Q: The target is Activator of Hsp90 ATPase homologue 1/2-like C-terminal domain-containing protein, from Bacillales.

Target sequence: MEVPRQGLLPDIRMMQVVDFPIQKVWEAIATSEGIAAWFMLNDFKPALGHMFFVDASPIGLIPCKVTLIDPPNRLSYEWGKDWLLTFELRDLDGQTELTVVHSGWDVNKVAESGRTHTVAHEKLSLAWTVLINRLVRRAIKK

Starting minibinder: MSRRERERFEREFREFMRELERRFRREAREKGYSPEEEERIWREIVRFYNDEGYPDLFFMELFPDPEDLEVYIEAHLERARR

In silico complex, binder last:
């Protein structure tokens, strides 16, 4: 049996300045169609407390819940049993500063995929870079 | 997951890894990595995608097109410099 590590699994934080107005970026993160274009198929609705699913094939349907919504600046939703996704937008004179925070990491937990949080954290730290790039390419520029 | 779905994912994973390797080696060469460093980094990429002998199907589903692969290669090279 391994002794749990002392180290923390930090929040994953990614920031990118996007050369599009804040309303365009907001549509990409806060509509079902927008989220489906870069992330996962879903039945999201932009309402505080709304419970929805994302299709994280091959893992399966993951329950989510909107915990914060302040258009056009902030959206948070629970993703599965442990994770919280937070999106923050700031207008920068016609461009948008998009910040994504993926939180809820714990070295003692196992994700819905069956992977430990430690393994998932390493993979998703890299994946968020690609996902944000895809968000710009597929959900905003569409 | 059905047997047919598994076989499709495994085929798609091999194609993904082949294309990733082709693009990685081209970019690494352009950036002047030595052959030894190139192989070391490639082995880390392969290990990253093959947890306990299984392809990471979730990541394969995330990166299906060439632009995703280019972004992904750059992220791997940046990670490997540490």
């Amino acid at each position: 049996m391994e002794v749990p590590r002392q180290g923390l699994l930090p929040d994953i934080r990614m920031m990118q300045v996007v050369d599009f107005p804040i309303q365009k970026v907001w549509e990409a993160i806060a509509t079902s169609e927008g989220i489906a274009a870069w992330f996962m198929l879903n039945d999201f609705k932009p309402a505080l407390g709304h419970m929805f699913f994302v299709d994280a094939s091959p893992i399966g349907l993951i329950p989510c819940k909107v915990t914060l919504i302040d258009p056009p600046n902030r959206l948070s939703y629970e993703w599965g049993k442990d994770w919280l996704l937070t999106f923050e937008l700031r207008d920068l004179d016609g461009q948008t500063e998009l910040t994504v925070v993926h939180s809820g990491w714990d070295v003692n937990k196992v994700a819905e995929s069956g992977r430990t949080h430690t393994v998932a954290h390493e993979k998703l730290s890299l994946a968020w870079t690609v996902l944000i790039n895809r968000l710009v390419r597929r959900a905003i520029k569409k | 997951m059905s047997r047919r779905e598994r076989e499709r994912f495994e085929r798609e994973f091999r194609e993904f890894m082949r294309e990733l390797e082709r693009r990685f080696r081209r970019e690494a060469r352009e950036k002047g990595y030595s052959p030894e460093e190139e192989e070391r980094i490639w082995r880390e990429i392969v290990r990253f995608y093959n947890d306990e002998g299984y392809p990471d199907l979730f990541f394969m589903e995330l990166f299906p097109d060439p632009e995703d692969l280019e972004v992904y290669i750059e992220a791997h090279l940046e990670r490997a410099r540490r």

A: Every structure and change in binding described here comes from prediction rather than measurement.

Q: The first variant changes the binder's F to D at position 59 and R to Y at 79. F59 rests against target K123 and A127, and R79 forms a salt bridge with target E122. What happens?

A: The predicted effect is negative, so the start remains the working design. No reliable pose emerges. Putting a charge in a nonpolar contact and removing a salt bridge could each be costly.

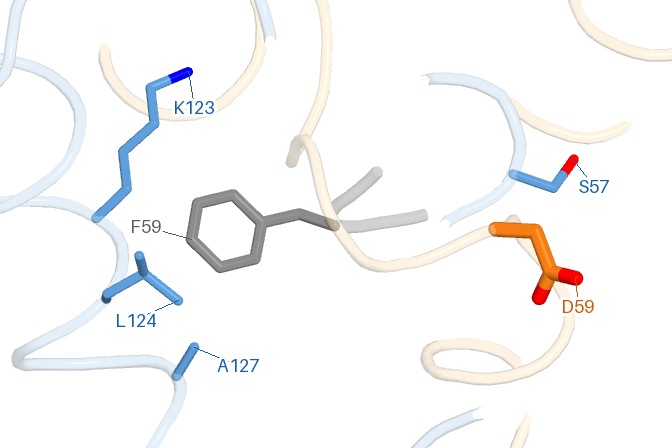
F to D at binder position 59 near target K123 and A127, with the old side chain gray, the new one orange and target residues blue. Dashes in these pictures mark polar contacts in a single prediction; the discussion ignores those that don't recur across predictions.

Q: What about L to Y at 62 with V to A at 71? L62 touches target L131 and hydrogen-bonds through the backbone to R134; V71 meets target T129, V130 and N133.

A: This variant is far inferior by the score, and its placement is uncertain. Tyrosine may crowd its site, while alanine may leave a gap.

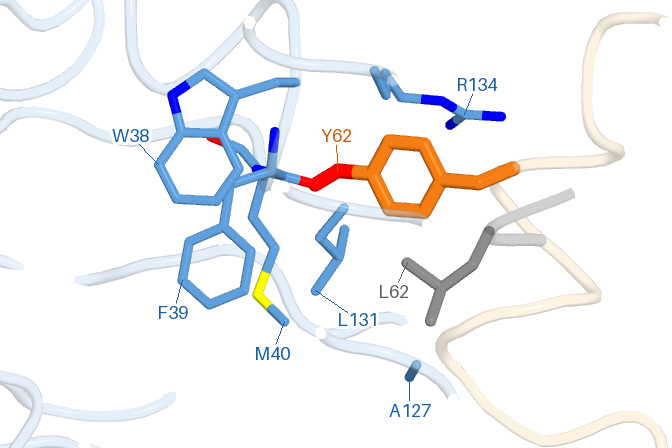
L to Y at 62, near target L131 and R134.

Q: Suppose V to A at 71 comes with E to W at 67, where glutamate forms a salt bridge with target R137?

A: The predicted effect is strongly negative, again without a dependable pose. The shared alanine is a suspect, though tryptophan also gives up a charge pair.

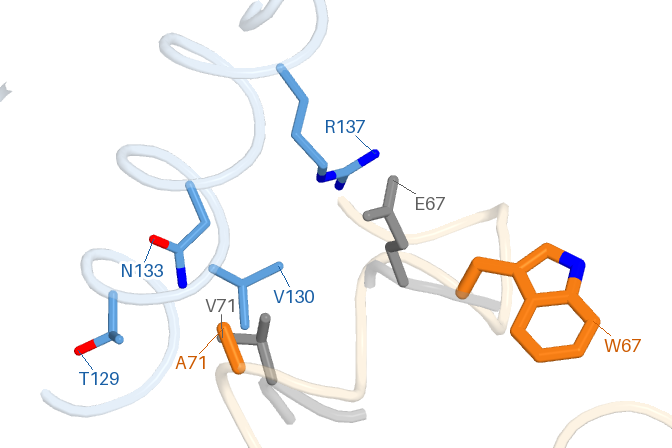
V to A at 71 and E to W at 67, near target V130, N133 and R137.

Q: And F to R at 59 with R to E at 79, the residues facing target K123 and E122 respectively?

A: The variant is inferior by the score. The model cannot place it with confidence, but both replacements would put like charges together, so repulsion is plausible.

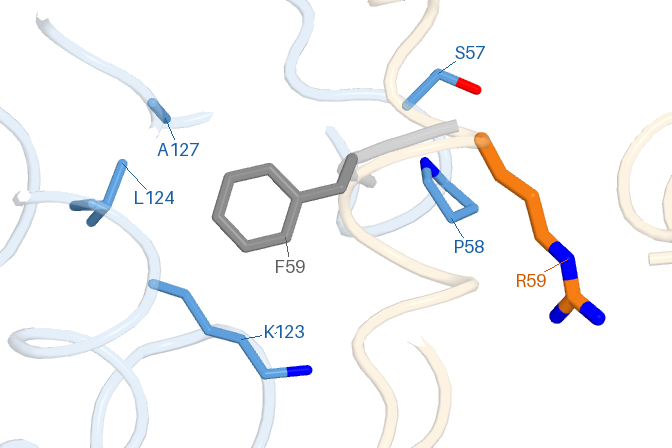
F to R at 59, overlaid on the earlier pose near target K123 and A127.

Q: How does F to L at 59, beside target K123 and A127, fare with E to R at 67, the partner of target R137?

A: The predicted effect is negative, with no settled pose. Leucine is nonpolar but lacks the ring's broad face, and arginine may repel target R137.

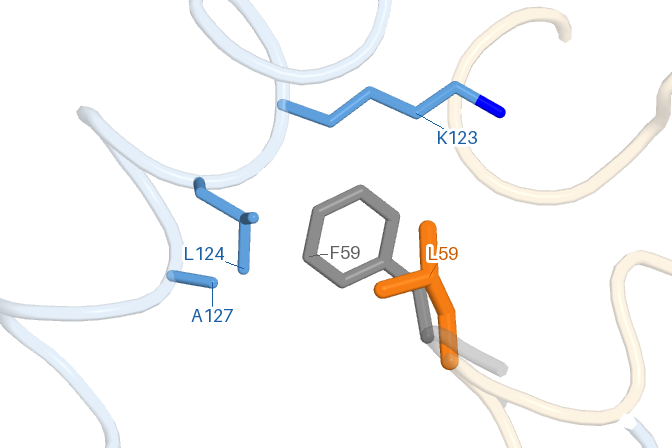
F to L at 59, near target K123, L124 and A127.

Q: D56 forms a salt bridge with target K123, as E67 does with R137. What follows from D to E at 56 and E to I at 67?

A: The score marks this variant as far inferior, and its pose is unresolved. Isoleucine cannot pair with a charge, and the longer acid at 56 may fit differently.

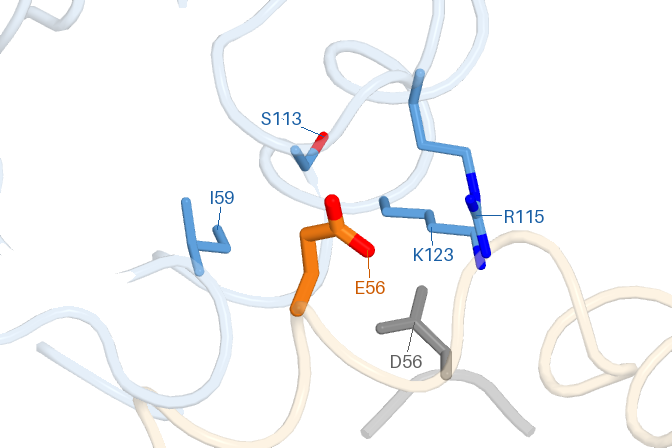
D to E at 56, overlaid on the earlier pose near target R115 and K123.

Q: Next come F to N at 9, which has no stable target contact, and F to Y at 59, against target K123 and A127. The result?

A: The score is essentially unchanged, so neither is kept. N9 makes no lasting contact, and Y59 retains target K123 but not A127. Binder D68 gains a salt bridge to target R138, while binder L57 leaves target P58. Keeping a ring at 59 may preserve enough packing.

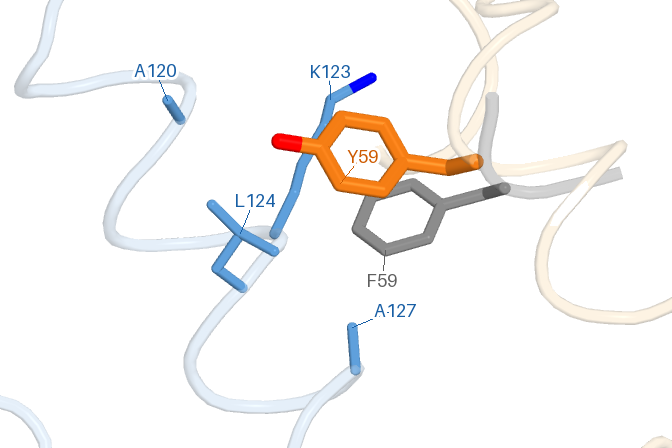
F to Y at 59, near target K123 and A127.

Q: What if F to W at 9, a position without steady contact, joins D to E at 56, the partner of target K123?

A: The predicted effect is neutral. W9 reaches target P58, and E56 trades its salt bridge for a hydrogen bond to target S113. Binder M1, E52 and P55 gain contacts while L57, F59 and F63 lose some, so the changes may cancel.

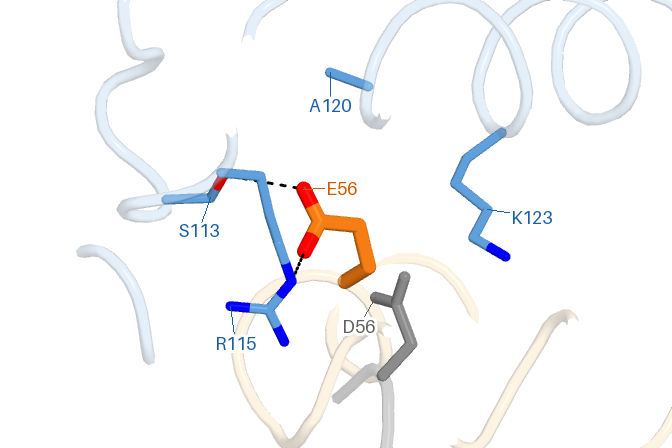
D to E at 56 near target S113 and K123, with the old binder overlaid on the new pose.

Q: Now take D to E at 51, L to W at 62 and R to H at 79. D51 pairs with target R115, L62 touches target L131 and R134, and R79 pairs with target E122.

A: This combination is inferior by the score. E51 has only a backbone hydrogen bond to target R115, and H79 merely grazes target L126. W62 lies against target F39, M40 and R134, but binder F63 loses target A127 and V130, and binder F59 loses target K123. The bulky ring's contacts apparently cannot offset the lost packing and salt bridges.

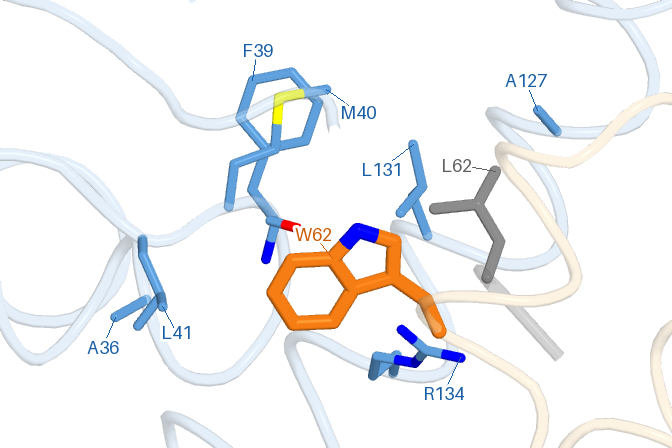
L to W at 62, near target F39, M40 and R134.

Q: What about F to M at 48, D to S at 56 and D to E at 68? F48 lies along target E122 and K123, D56 pairs with K123, and D68 touches target V130 and pairs with R134 and R137.

A: The predicted effect is strongly negative, and no trustworthy pose results. A ring and a charge disappear while an acid lengthens, and their costs cannot be separated.

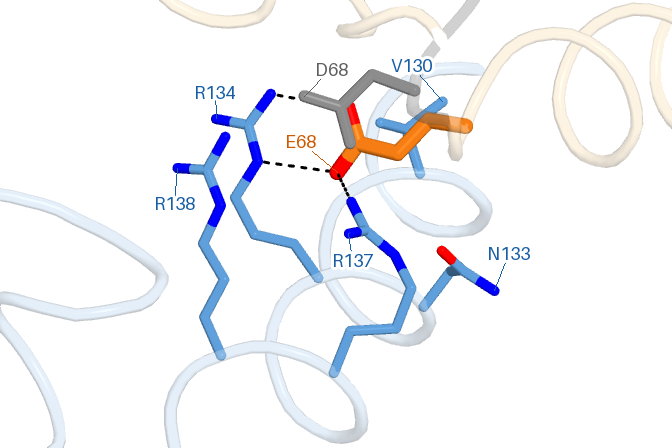
D to E at 68, near target V130, R134 and R137.

Q: And F to R at 48, F to Y at 59 and E to N at 67? Both phenylalanines touch target K123, and E67 pairs with target R137.

A: By the score it is far inferior, with an uncertain placement. Y59 is tolerated in an earlier variant, so suspicion falls more on the positive charge near target K123 or the missing acid at 67.

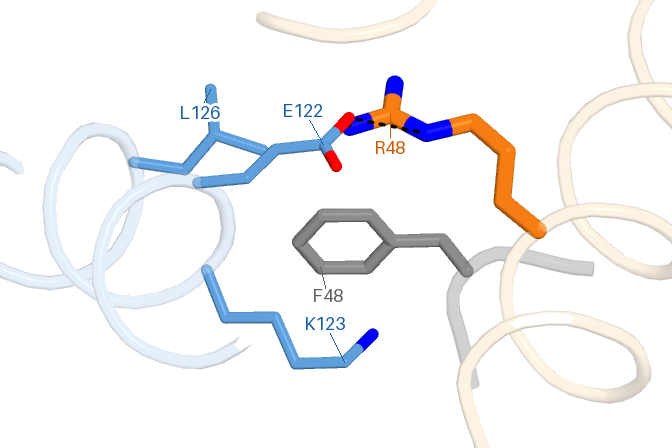
F to R at 48, near target E122, K123 and L126.

Q: F63 covers target A127 and V130, and V71 also touches V130. How does F to L at 63 do with V to A at 71?

A: The predicted effect is strongly negative, without a reliable pose. Every variant with A71 has fallen sharply, suggesting that valine's bulk matters, although that replacement never appears alone.

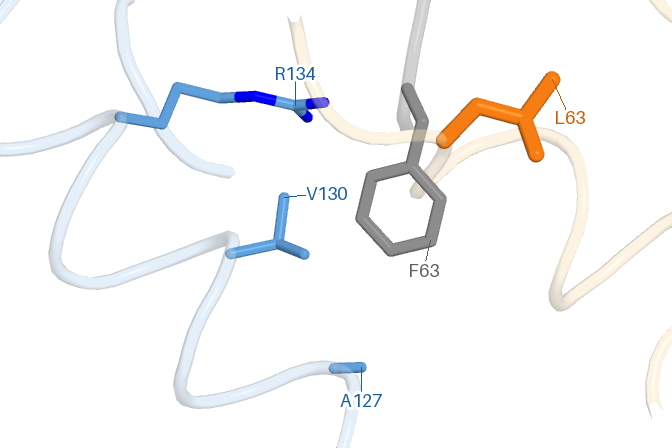
F to L at 63, near target A127, V130 and R134.

Q: Consider L to A at 57, E to D at 67 and R to Y at 79. The old residues meet target P58, R137 and E122, respectively.

A: The variant is inferior by the score, and its pose is doubtful. Shorter side chains may fall short of their partners, and tyrosine cannot keep the salt bridge.

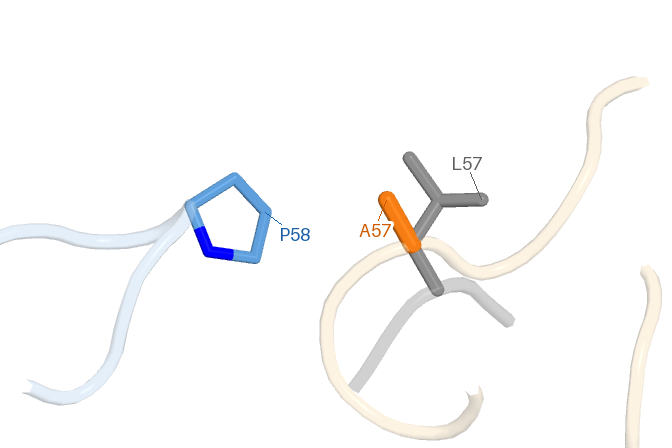
L to A at 57, near target P58.

Q: What if E to D at 67, facing target R137, comes with L to M at 57, facing target P58?

A: The score hardly moves, so the working design is still the start. The binder shifts: M57 meets target I59, and D67 only brushes target R137. Binder D51 and D56 lose their salt bridges, perhaps balanced by new packing of binder M1 on target P58 and binder F58 on target L124.

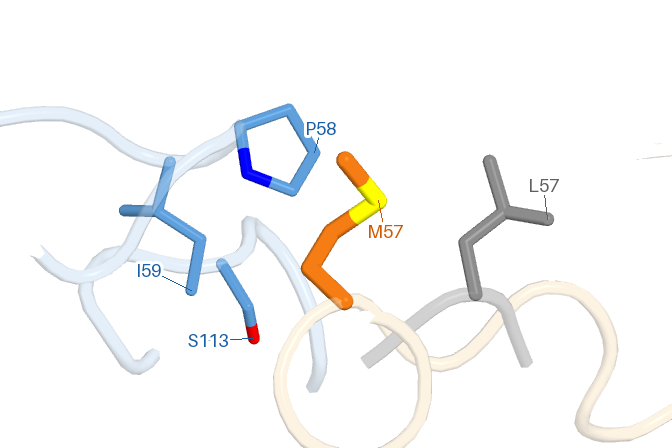
L to M at 57 near target P58 and I59, with the old binder overlaid on the new pose.

Q: How about D to L at 51, which pairs with target R115, and L to A at 62, which touches target L131 and R134?

A: The predicted effect is neutral, and neither is kept. L51 finds target V119, possibly making up for the lost salt bridge. A62 loses target L131 but keeps the backbone hydrogen bond to R134, which needs no large side chain.

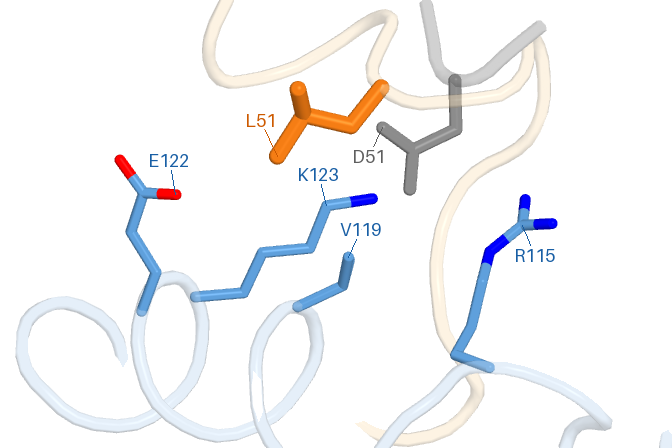
D to L at 51, near target R115 and V119.

Q: E61 only skims target S57, while F63 covers target A127 and V130. What comes of E to L at 61 with F to L at 63?

A: This variant is superior by the score and becomes the working design. L61 nestles against target M40 and A56, while L63 just grazes target R134. Binder L62 gains target A127, and binder E67 loses its packing against target R137. Leucine probably suits the nonpolar patch near 61 better than an acid, though neither replacement is isolated.

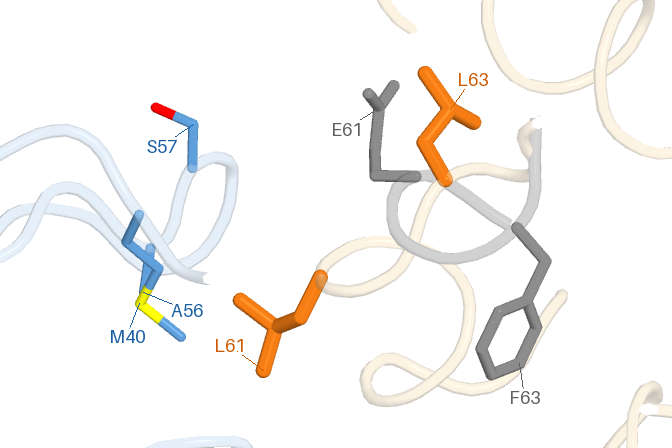
E to L at 61 and F to L at 63 near target M40, A56 and S57, with the old binder overlaid on the new pose.

Q: On that design, what does Y to F at both 49 and 72 do? Y49 lightly touches target K123 and L126, and Y72 lies on target L126 and V130.

A: The predicted effect is strongly positive, and both are carried forward. F49 has no steady contact, while F72 keeps the same partners. The pose shifts, with binder F58 gaining contact with target A56 and I59, and binder F59 with target L124. Some contacts go, including binder L61 on target M40. Shedding hydroxyls may ease burial against a nonpolar surface, but the contacts alone do not explain so large a gain.

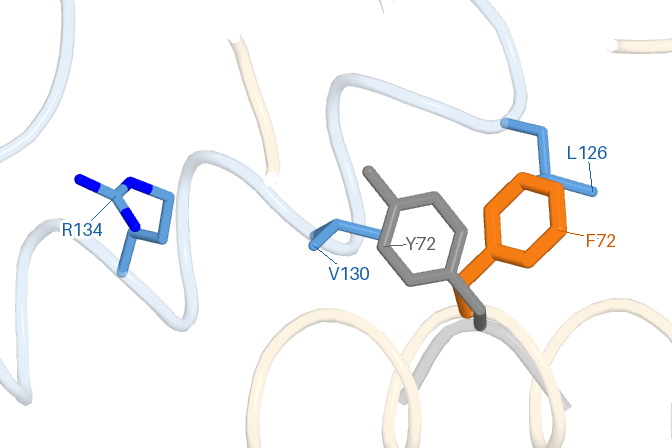
Y to F at 72, near target L126 and V130.

Q: And Y to E at 54, L to F at 57 and A to V at 75? Y54 has no stable target contact, L57 touches target P58, and A75 touches target L126.

A: The result is superior by the score, and all three join the working design. E54 makes no steady contact, F57 stays on target P58, and V75 reaches target T129 as well as L126. Binder N50 gains a backbone hydrogen bond to target K123. The larger nonpolar side chains may fill the interface better, though the credit cannot be divided.

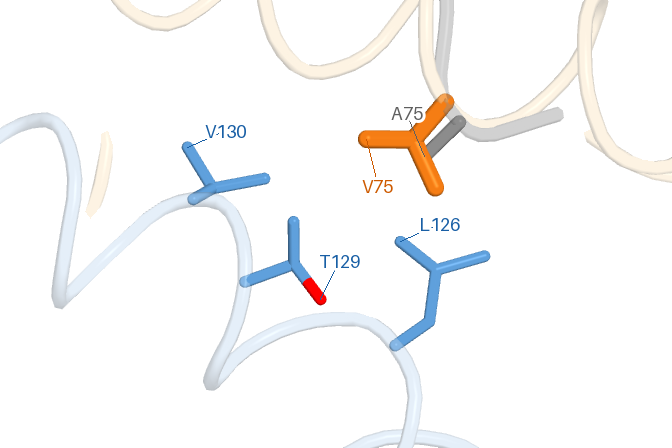
A to V at 75, near target L126 and T129.

Q: Which design is best overall?

A: That last one, which is far superior to the start by the score and has a confidently predicted interface. It carries F49, E54, F57, L61, L63, F72 and V75.

Final sequence: MSRRERERFEREFREFMRELERRFRREAREKGYSPEEEERIWREIVRFFNDEGEPDFFFMLLLPDPEDLEVFIEVHLERARR

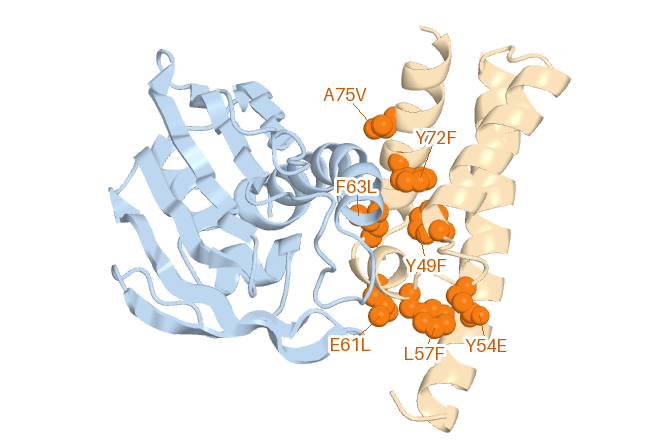
The final complex, with the target pale blue, the binder pale orange and the replaced side chains as orange spheres.

Q: What does this target want from a binder?

A: The predictions favor a nonpolar center with charge pairs around it. Binder rings at 48, 59 and 72 cover the target helix from K123 to V130, supported by valines at 71 and 75 and leucines at 62 and 63. Binder F57, F58 and L61 cover target A56 to I59, with F58 also reaching target M40. Acids at 65 and 68 pair with the target's cluster of R134, R137 and R138, with binder E67 alongside. Acids at 51 and 56 meet target R115 and K123, though those salt bridges appear more negotiable.

Because the replacements come in groups, the cautions are inferences. The predictions argue against alanine at 71, large rings at 62, losing the ring at 48 or 59, and positive charges facing the target's lysine and arginines. They also favor keeping an acid at 67 and arginine at 79, even though R79 ends up against target L126 rather than paired with E122.